# Mutating a minibinder against a Pseudomonas Mov34/MPN/PAD-1 protein

The target is a Mov34/MPN/PAD-1 family protein from Pseudomonas, possibly a single domain of it. Its binding site consists mostly of β-strands, with loops at the margins. The binder is a largely helical protein of 89 residues. All structures and binding outcomes here are computed predictions, not measurements.

Target sequence: MCQEIVFSWFDGQTRYVLIDQAPWSFLNSNAQFQSNSNEAGGILLGYRAGANIHIISATGPLPGDRRSRISFDRLDPGHQIAASEAWATSGGRIDYIGDWHTHPQRVPTPSSKDYLEWKKLIASVHALHLFAIVGTSQVRIWLSSELDRKIVPAFRT

Starting binder: SMVKMSDELLQAIIDTIEMLLKSDLVIPRDKKAFREYLKVFKEAKKKGEAERSDVYAIAAYFLLVQDMDPSGRAVAVGNKIHDFLQANQ

This is the structural model for those sequences.
Amino acid sequence: MCQEIVFSWFDGQTRYVLIDQAPWSFLNSNAQFQSNSNEAGGILLGYRAGANIHIISATGPLPGDRRSRISFDRLDPGHQIAASEAWATSGGRIDYIGDWHTHPQRVPTPSSKDYLEWKKLIASVHALHLFAIVGTSQVRIWLSSELDRKIVPAFRT
Amino acid sequence: SMVKMSDELLQAIIDTIEMLLKSDLVIPRDKKAFREYLKVFKEAKKKGEAERSDVYAIAAYFLLVQDMDPSGRAVAVGNKIHDFLQANQ
Repeated sequence: MCQEIVFSWFDGQTRYVLIDQAPWSFLNSNAQFQSNSNEAGGILLGYRAGANIHIISATGPLPGDRRSRISFDRLDPGHQIAASEAWATSGGRIDYIGDWHTHPQRVPTPSSKDYLEWKKLIASVHALHLFAIVGTSQVRIWLSSELDRKIVPAFRT
Repeated sequence: SMVKMSDELLQAIIDTIEMLLKSDLVIPRDKKAFREYLKVFKEAKKKGEAERSDVYAIAAYFLLVQDMDPSGRAVAVGNKIHDFLQANQ
């Protein structure tokens, strides 16, 4: 049995997000199980093939990021450097696919701040973008629709 | 959970993986995954059934390699798998 994780979502037709075990384990290892844990976050790197996505790595919190129990501001230039390096060394095949952060909730929901930040990212990014929130019991994923740019939930298959 | 699958569909999956493994266009990390799935689906063909999670994963992979497969066969088989999964929920 292979260990890849699959989410599906609908954007005119069923689309898939495939996540390798390593980034999946890394995201879950950052979950806020302790009451005093700061939010973690970073970017997701991978491949696009039309509206299908393959996540192969993630960055995590870096010293320049600003963190609290209820917020994560991705400020460290290391995230962009990692994305630029992956893009350059892969001949443009591996790219910045999305953002992730944690919530101390079992089943996480985006805050009003999250939603506003996501809309800003969607407006600035030409390609479809993935948003992940890591809760203590599950990871939830949303994507920007290629049809109308709305934020659409994905579901684990 | 296990899902029963036709011999025809399982053979199409196996043939498609073997095609992708012979291709110079498929990157090594995806070939590594396809070698593992080849073992999985050869075993599945002997039993006439596969883990539902493996069936979803191979469908996703076939759709993800579309730029590495100018024949379009991987996408076509990926879509057949998707149709099967929708009909057998």

At the outset, the binder's third helix lies against target residues including Y16, L18 and H54, while its second helix reaches target E4, D20 and Y47. Each trial mutates the working design, the best so far, and is judged against it.

## Trial 1: A59L

A59L is predicted to stabilize the complex greatly. The alanine, in helix 3, makes no lasting contact, whereas leucine reaches target Y16. The longer side chain probably helps by burying part of that aromatic ring. A59L enters the working design.

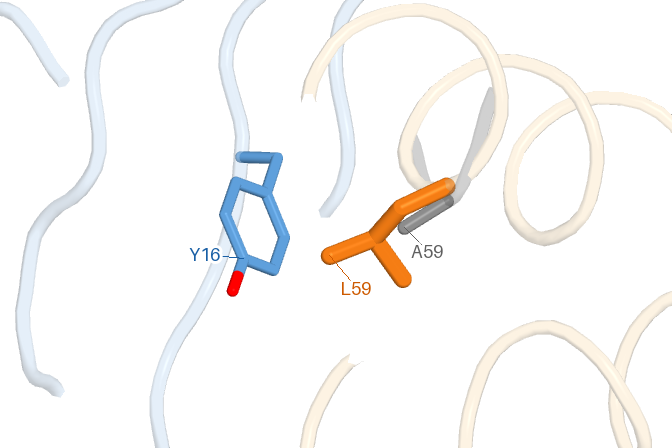
A59L beside target Y16, with the old side chain in gray, the new one in orange and the target in blue. The close-ups each come from a single predicted structure, whose polar contacts are dashed; the text follows the consensus of the predictions, so the two can differ.

## Trial 2: Q66F

With Q66F, predicted affinity falls sharply. The glutamine of helix 3 rests against target A49, but the mutant cannot be placed reliably on the target. A rigid ring may not fit where a flexible polar chain does. Q66 stays.

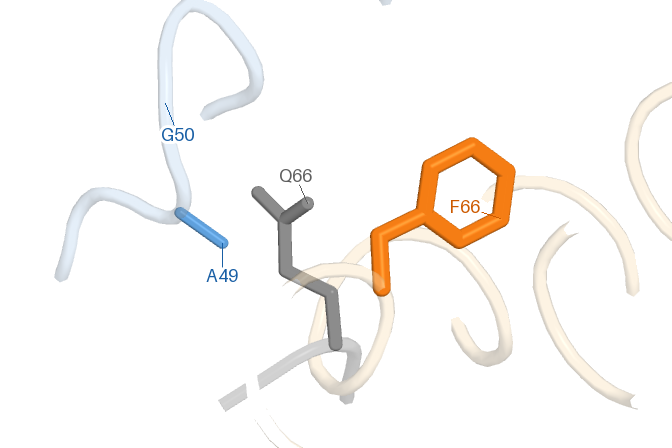
Q66F overlaid on the earlier pose, near target A49 and G50.

## Trial 3: L63Y

L63Y underperforms badly in silico. Leucine in helix 3 touches target Y16 and N52, while tyrosine keeps only Y16. Its flat ring seems a poorer match for this space than a branched chain, and leucine is retained.

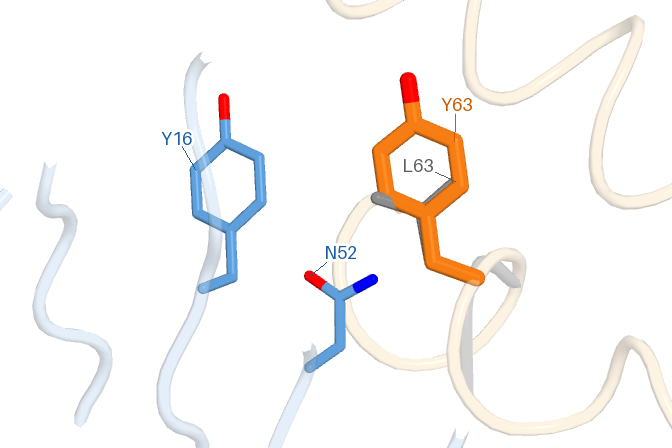
L63Y with target Y16 and N52.

## Trial 4: L64S/Q66D

L64S/Q66D is predicted to destabilize the complex severely. Binder L64 nestles among target L18, N52, I53 and H54, and binder Q66 meets target A49. The mutant has no dependable binding mode. Serine may leave a cavity, and aspartate may be costly to strip of water, but their effects cannot be separated. Both are discarded.

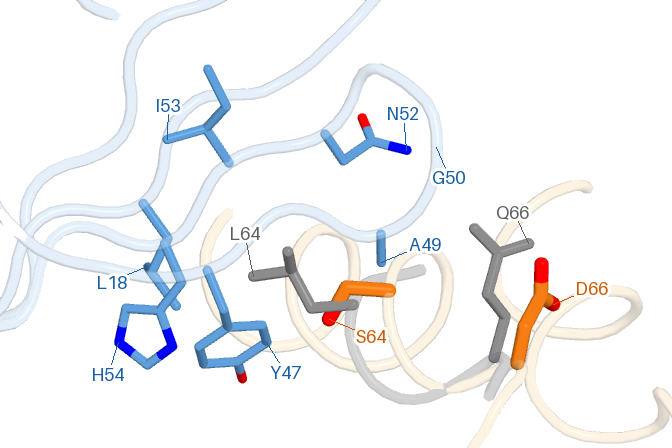
L64S/Q66D overlaid on the earlier pose, with target residues including L18, A49, N52 and H54.

## Trial 5: Q86N

Predicted binding is reduced by Q86N, which shortens an amide side chain in helix 4. Neither residue touches the target consistently, so the contacts do not explain the loss. Q86 remains.

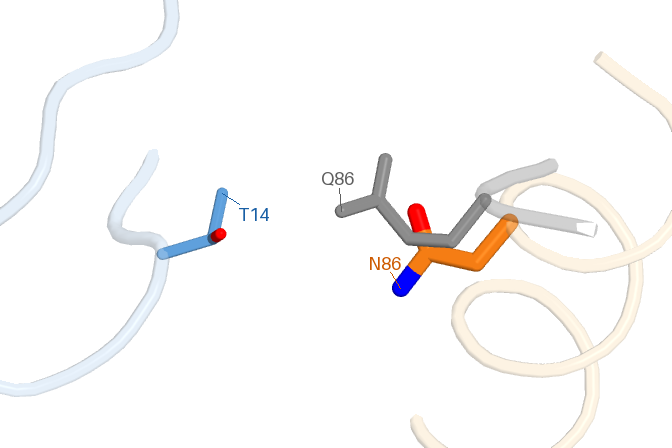
Q86N shown with target T14.

## Trial 6: A57P/A60V

The A57P/A60V mutant is predicted to bind more tightly. In helix 3, A57 only grazes target V6, whereas proline sits against both E4 and V6. Valine keeps the contact of binder A60 with target L18 and adds V6 and Y16. Both mutations add compact nonpolar bulk that plausibly improves the fit to the strands, though this trial alone cannot divide the credit. Both are carried forward.

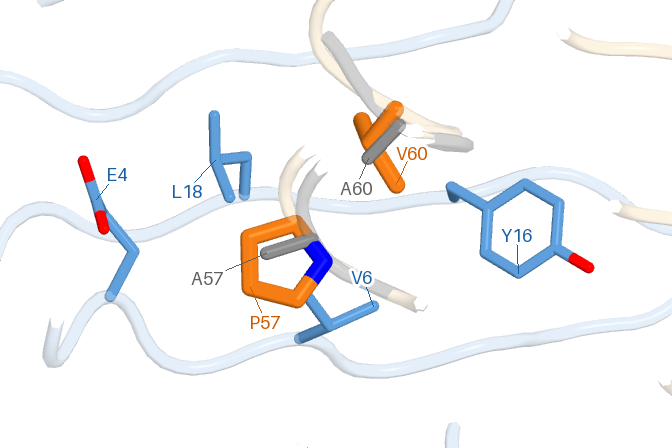
A57P/A60V with target E4, V6, Y16 and L18.

## Trial 7: D30Y/L64N

D30Y/L64N leaves predicted binding essentially unchanged. In helix 2, D30 forms a hydrogen bond to target Y47 and a salt bridge with R93. Tyrosine instead lies against target Y47 and H54 and hydrogen-bonds to the latter. Meanwhile, asparagine trades the broad packing of binder L64 for contact with target A49 and a hydrogen bond to N52. A gain at one position may mask a loss at the other. The pair is not adopted.

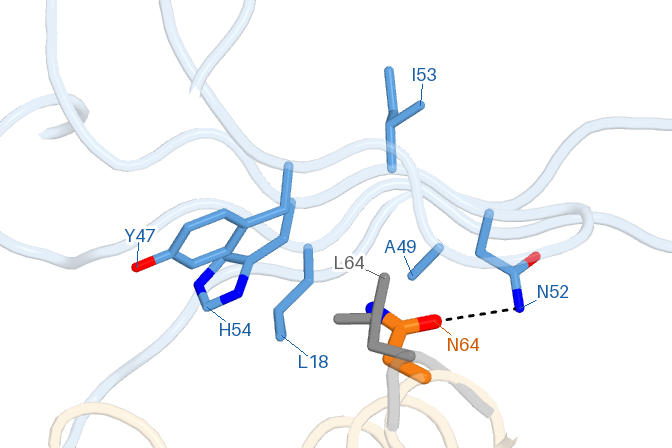
L64N among target L18, Y47, A49, N52, I53 and H54.

## Trial 8: P57Y

Predicted affinity drops steeply with P57Y. Proline fits against target E4 and V6, but with tyrosine no convincing complex emerges. The helix probably runs too close to the target here to admit a large ring, and P57 is kept.

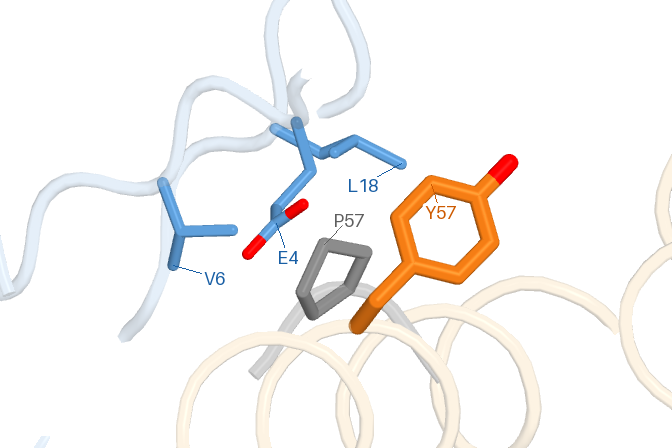
P57Y near target E4, V6 and L18.

## Trial 9: V60A

The reversion V60A makes little difference to predicted binding. Alanine still touches target L18 but gives up V6 and Y16. Because binder P57 remains, this suggests that proline supplies most of the gain in trial 6 and that valine's extra contacts are dispensable. The working design retains V60.

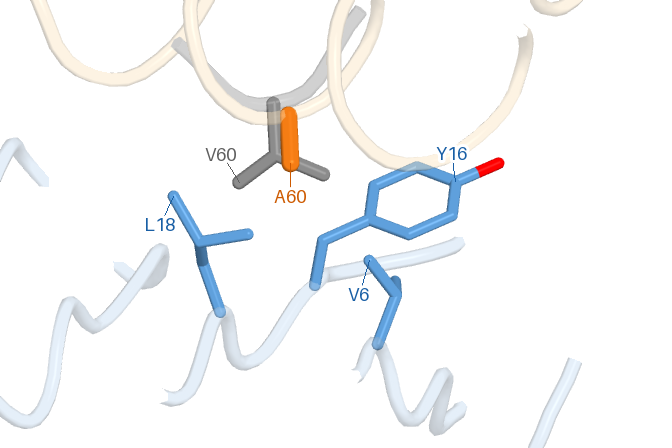
V60A facing target V6, Y16 and L18.

## Trial 10: I27D/V60I

I27D/V60I is predicted to bind far more weakly. Binder I27, in a loop, leans on target R93, and binder V60 meets target V6, Y16 and L18. The mutant's placement is uncertain. Aspartate might be expected to pair with the arginine, yet it removes nonpolar surface, and isoleucine may overfill position 60. Either could be responsible, and neither is kept.

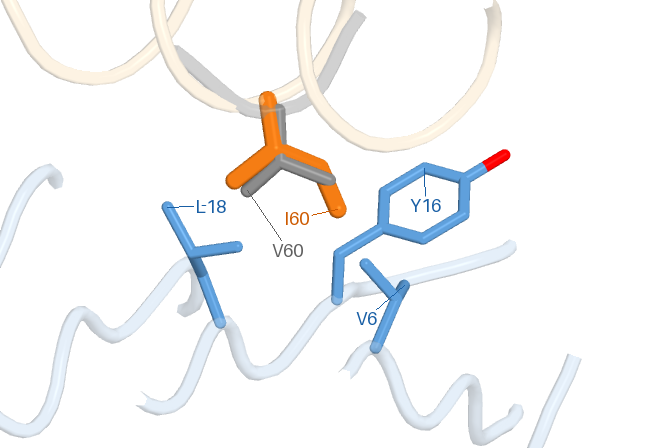
V60I beside target V6, Y16 and L18.

## Trial 11: L63M

L63M greatly reduces predicted binding. Leucine packs against target Y16 and N52, whereas methionine merely brushes A49 and N52. Together with L63Y, this implies that the position depends on leucine's shape as well as its hydrophobicity. L63 stays.

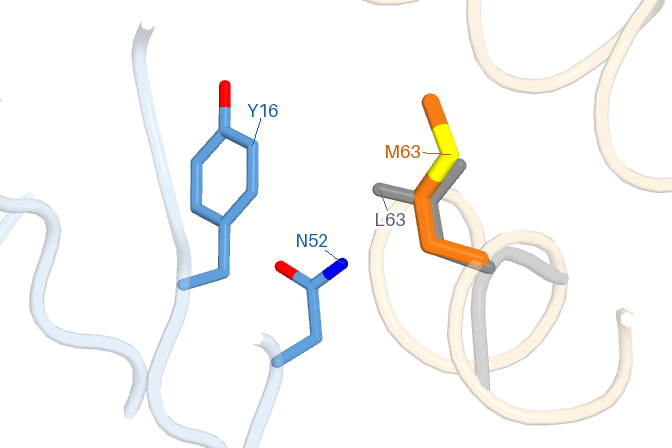
L63M with target Y16 and N52.

## Trial 12: Y61T

Y61T is predicted to destabilize the complex strongly. This helix 3 tyrosine lies across target E4, L18 and H54 and hydrogen-bonds to E4. Threonine only skims E4 and L18. It too carries a hydroxyl, but it appears too short to replace either the bond or the ring's packing, and it is rejected.

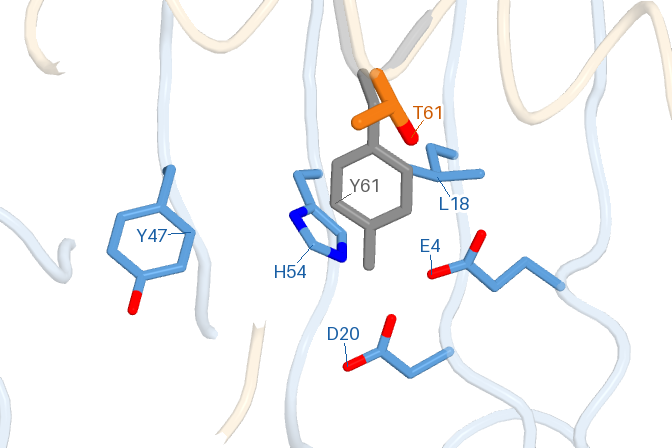
Y61T amid target E4, L18, D20, Y47 and H54.

## Trial 13: R29L

R29L performs about as well as the working design in silico. Leucine preserves this helix 2 position's contact with target I56 but loses the salt bridge to D20, while binder D30 gains a hydrogen bond to target H54. The bridge may be worth little, as is common near solvent, or the new bond may compensate. R29 is retained.

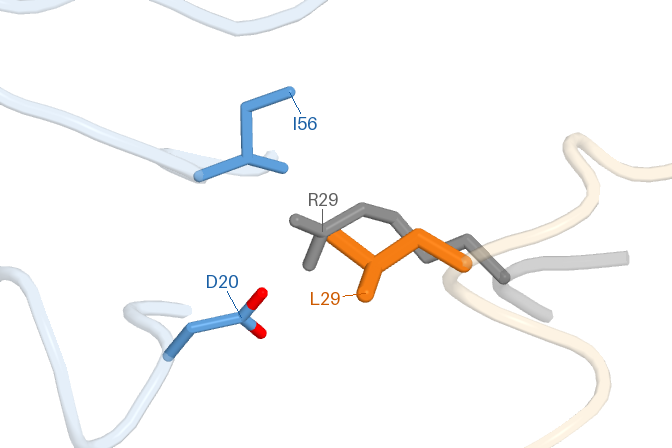
R29L next to target D20 and I56.

## Trial 14: L59P

Predicted affinity falls heavily with L59P. Leucine covers target Y16, and the mutant finds no well-defined position on the target. Proline lacks both leucine's reach and a backbone NH. It may disrupt helix 3 here while being tolerated at position 57, nearer the helix's start. L59 remains.

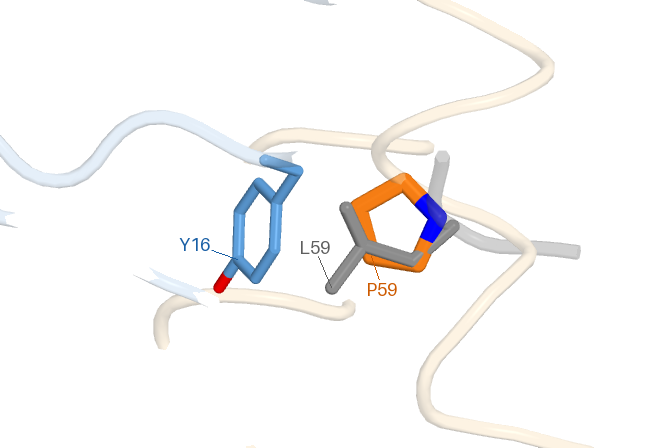
L59P overlaid on the earlier pose, beside target Y16.

## Trial 15: V40I/Y61F

V40I/Y61F underperforms by a wide margin in silico. In helix 2, isoleucine reaches target M1, where valine has no regular contact. Phenylalanine keeps the ring packing against target E4, L18 and H54 but cannot hydrogen-bond to E4. The missing hydroxyl is a plausible cause, consistent with Y61T, although V40I may contribute. Both are dropped.

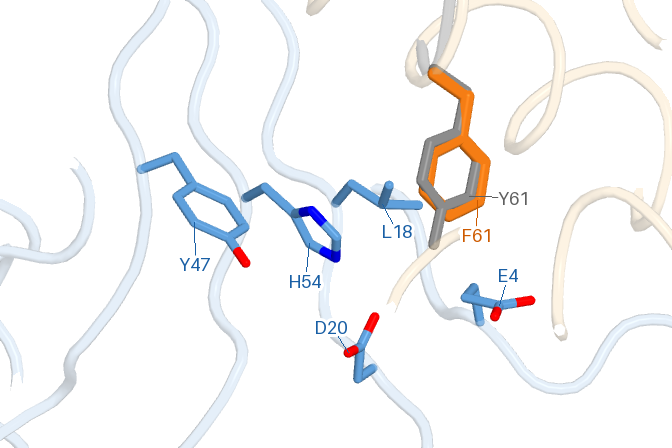
Y61F amid target E4, L18, D20, Y47 and H54.

## Trial 16: D30Y

D30Y alone improves predicted binding. As in trial 7, the hydrogen bond to target Y47 and salt bridge to R93 give way to packing against Y47 and H54 and a hydrogen bond to H54. These target rings appear to prefer an aromatic neighbor to a charged one. The two trials differ only by L64N, which therefore seems to cancel the benefit in trial 7. D30Y joins the working design.

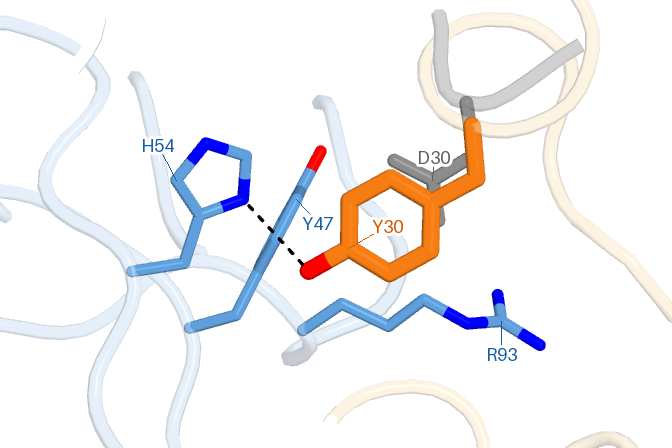
D30Y with target Y47, H54 and R93.

## The design carrying D30Y/A57P/A59L/A60V

The best design overall combines D30Y/A57P/A59L/A60V. It is predicted to bind far more tightly than the starting binder, and its interface is modelled with confidence.

Final binder: SMVKMSDELLQAIIDTIEMLLKSDLVIPRYKKAFREYLKVFKEAKKKGEAERSDVYPILVYFLLVQDMDPSGRAVAVGNKIHDFLQANQ

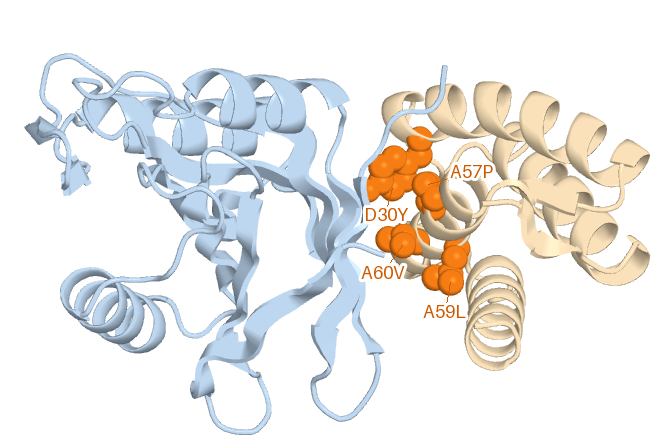
The final complex, with the target in pale blue, the binder in pale orange and the mutated side chains as orange spheres.

## What this target wants from a binder

The predictions favor a closely fitted, mostly nonpolar face on binder helix 3. Leucine at 59, the source of the largest predicted gain, and leucine at 63 cover target Y16, while leucine at 64 fills the patch around target L18 and H54. Binder position 57 suits a compact proline, and 60 accepts alanine or valine. Tyrosine is favored at binder positions 61 and 30, where it combines ring packing with a hydrogen bond, to target E4 and H54 respectively. The salt bridges from binder positions 29 and 30 appear replaceable.

The predictions argue against large rings at binder positions 57, 63 and 66, proline at 59, threonine at 61, methionine at 63 and small polar residues at 64. Glutamine is best left in place at both 66 and 86.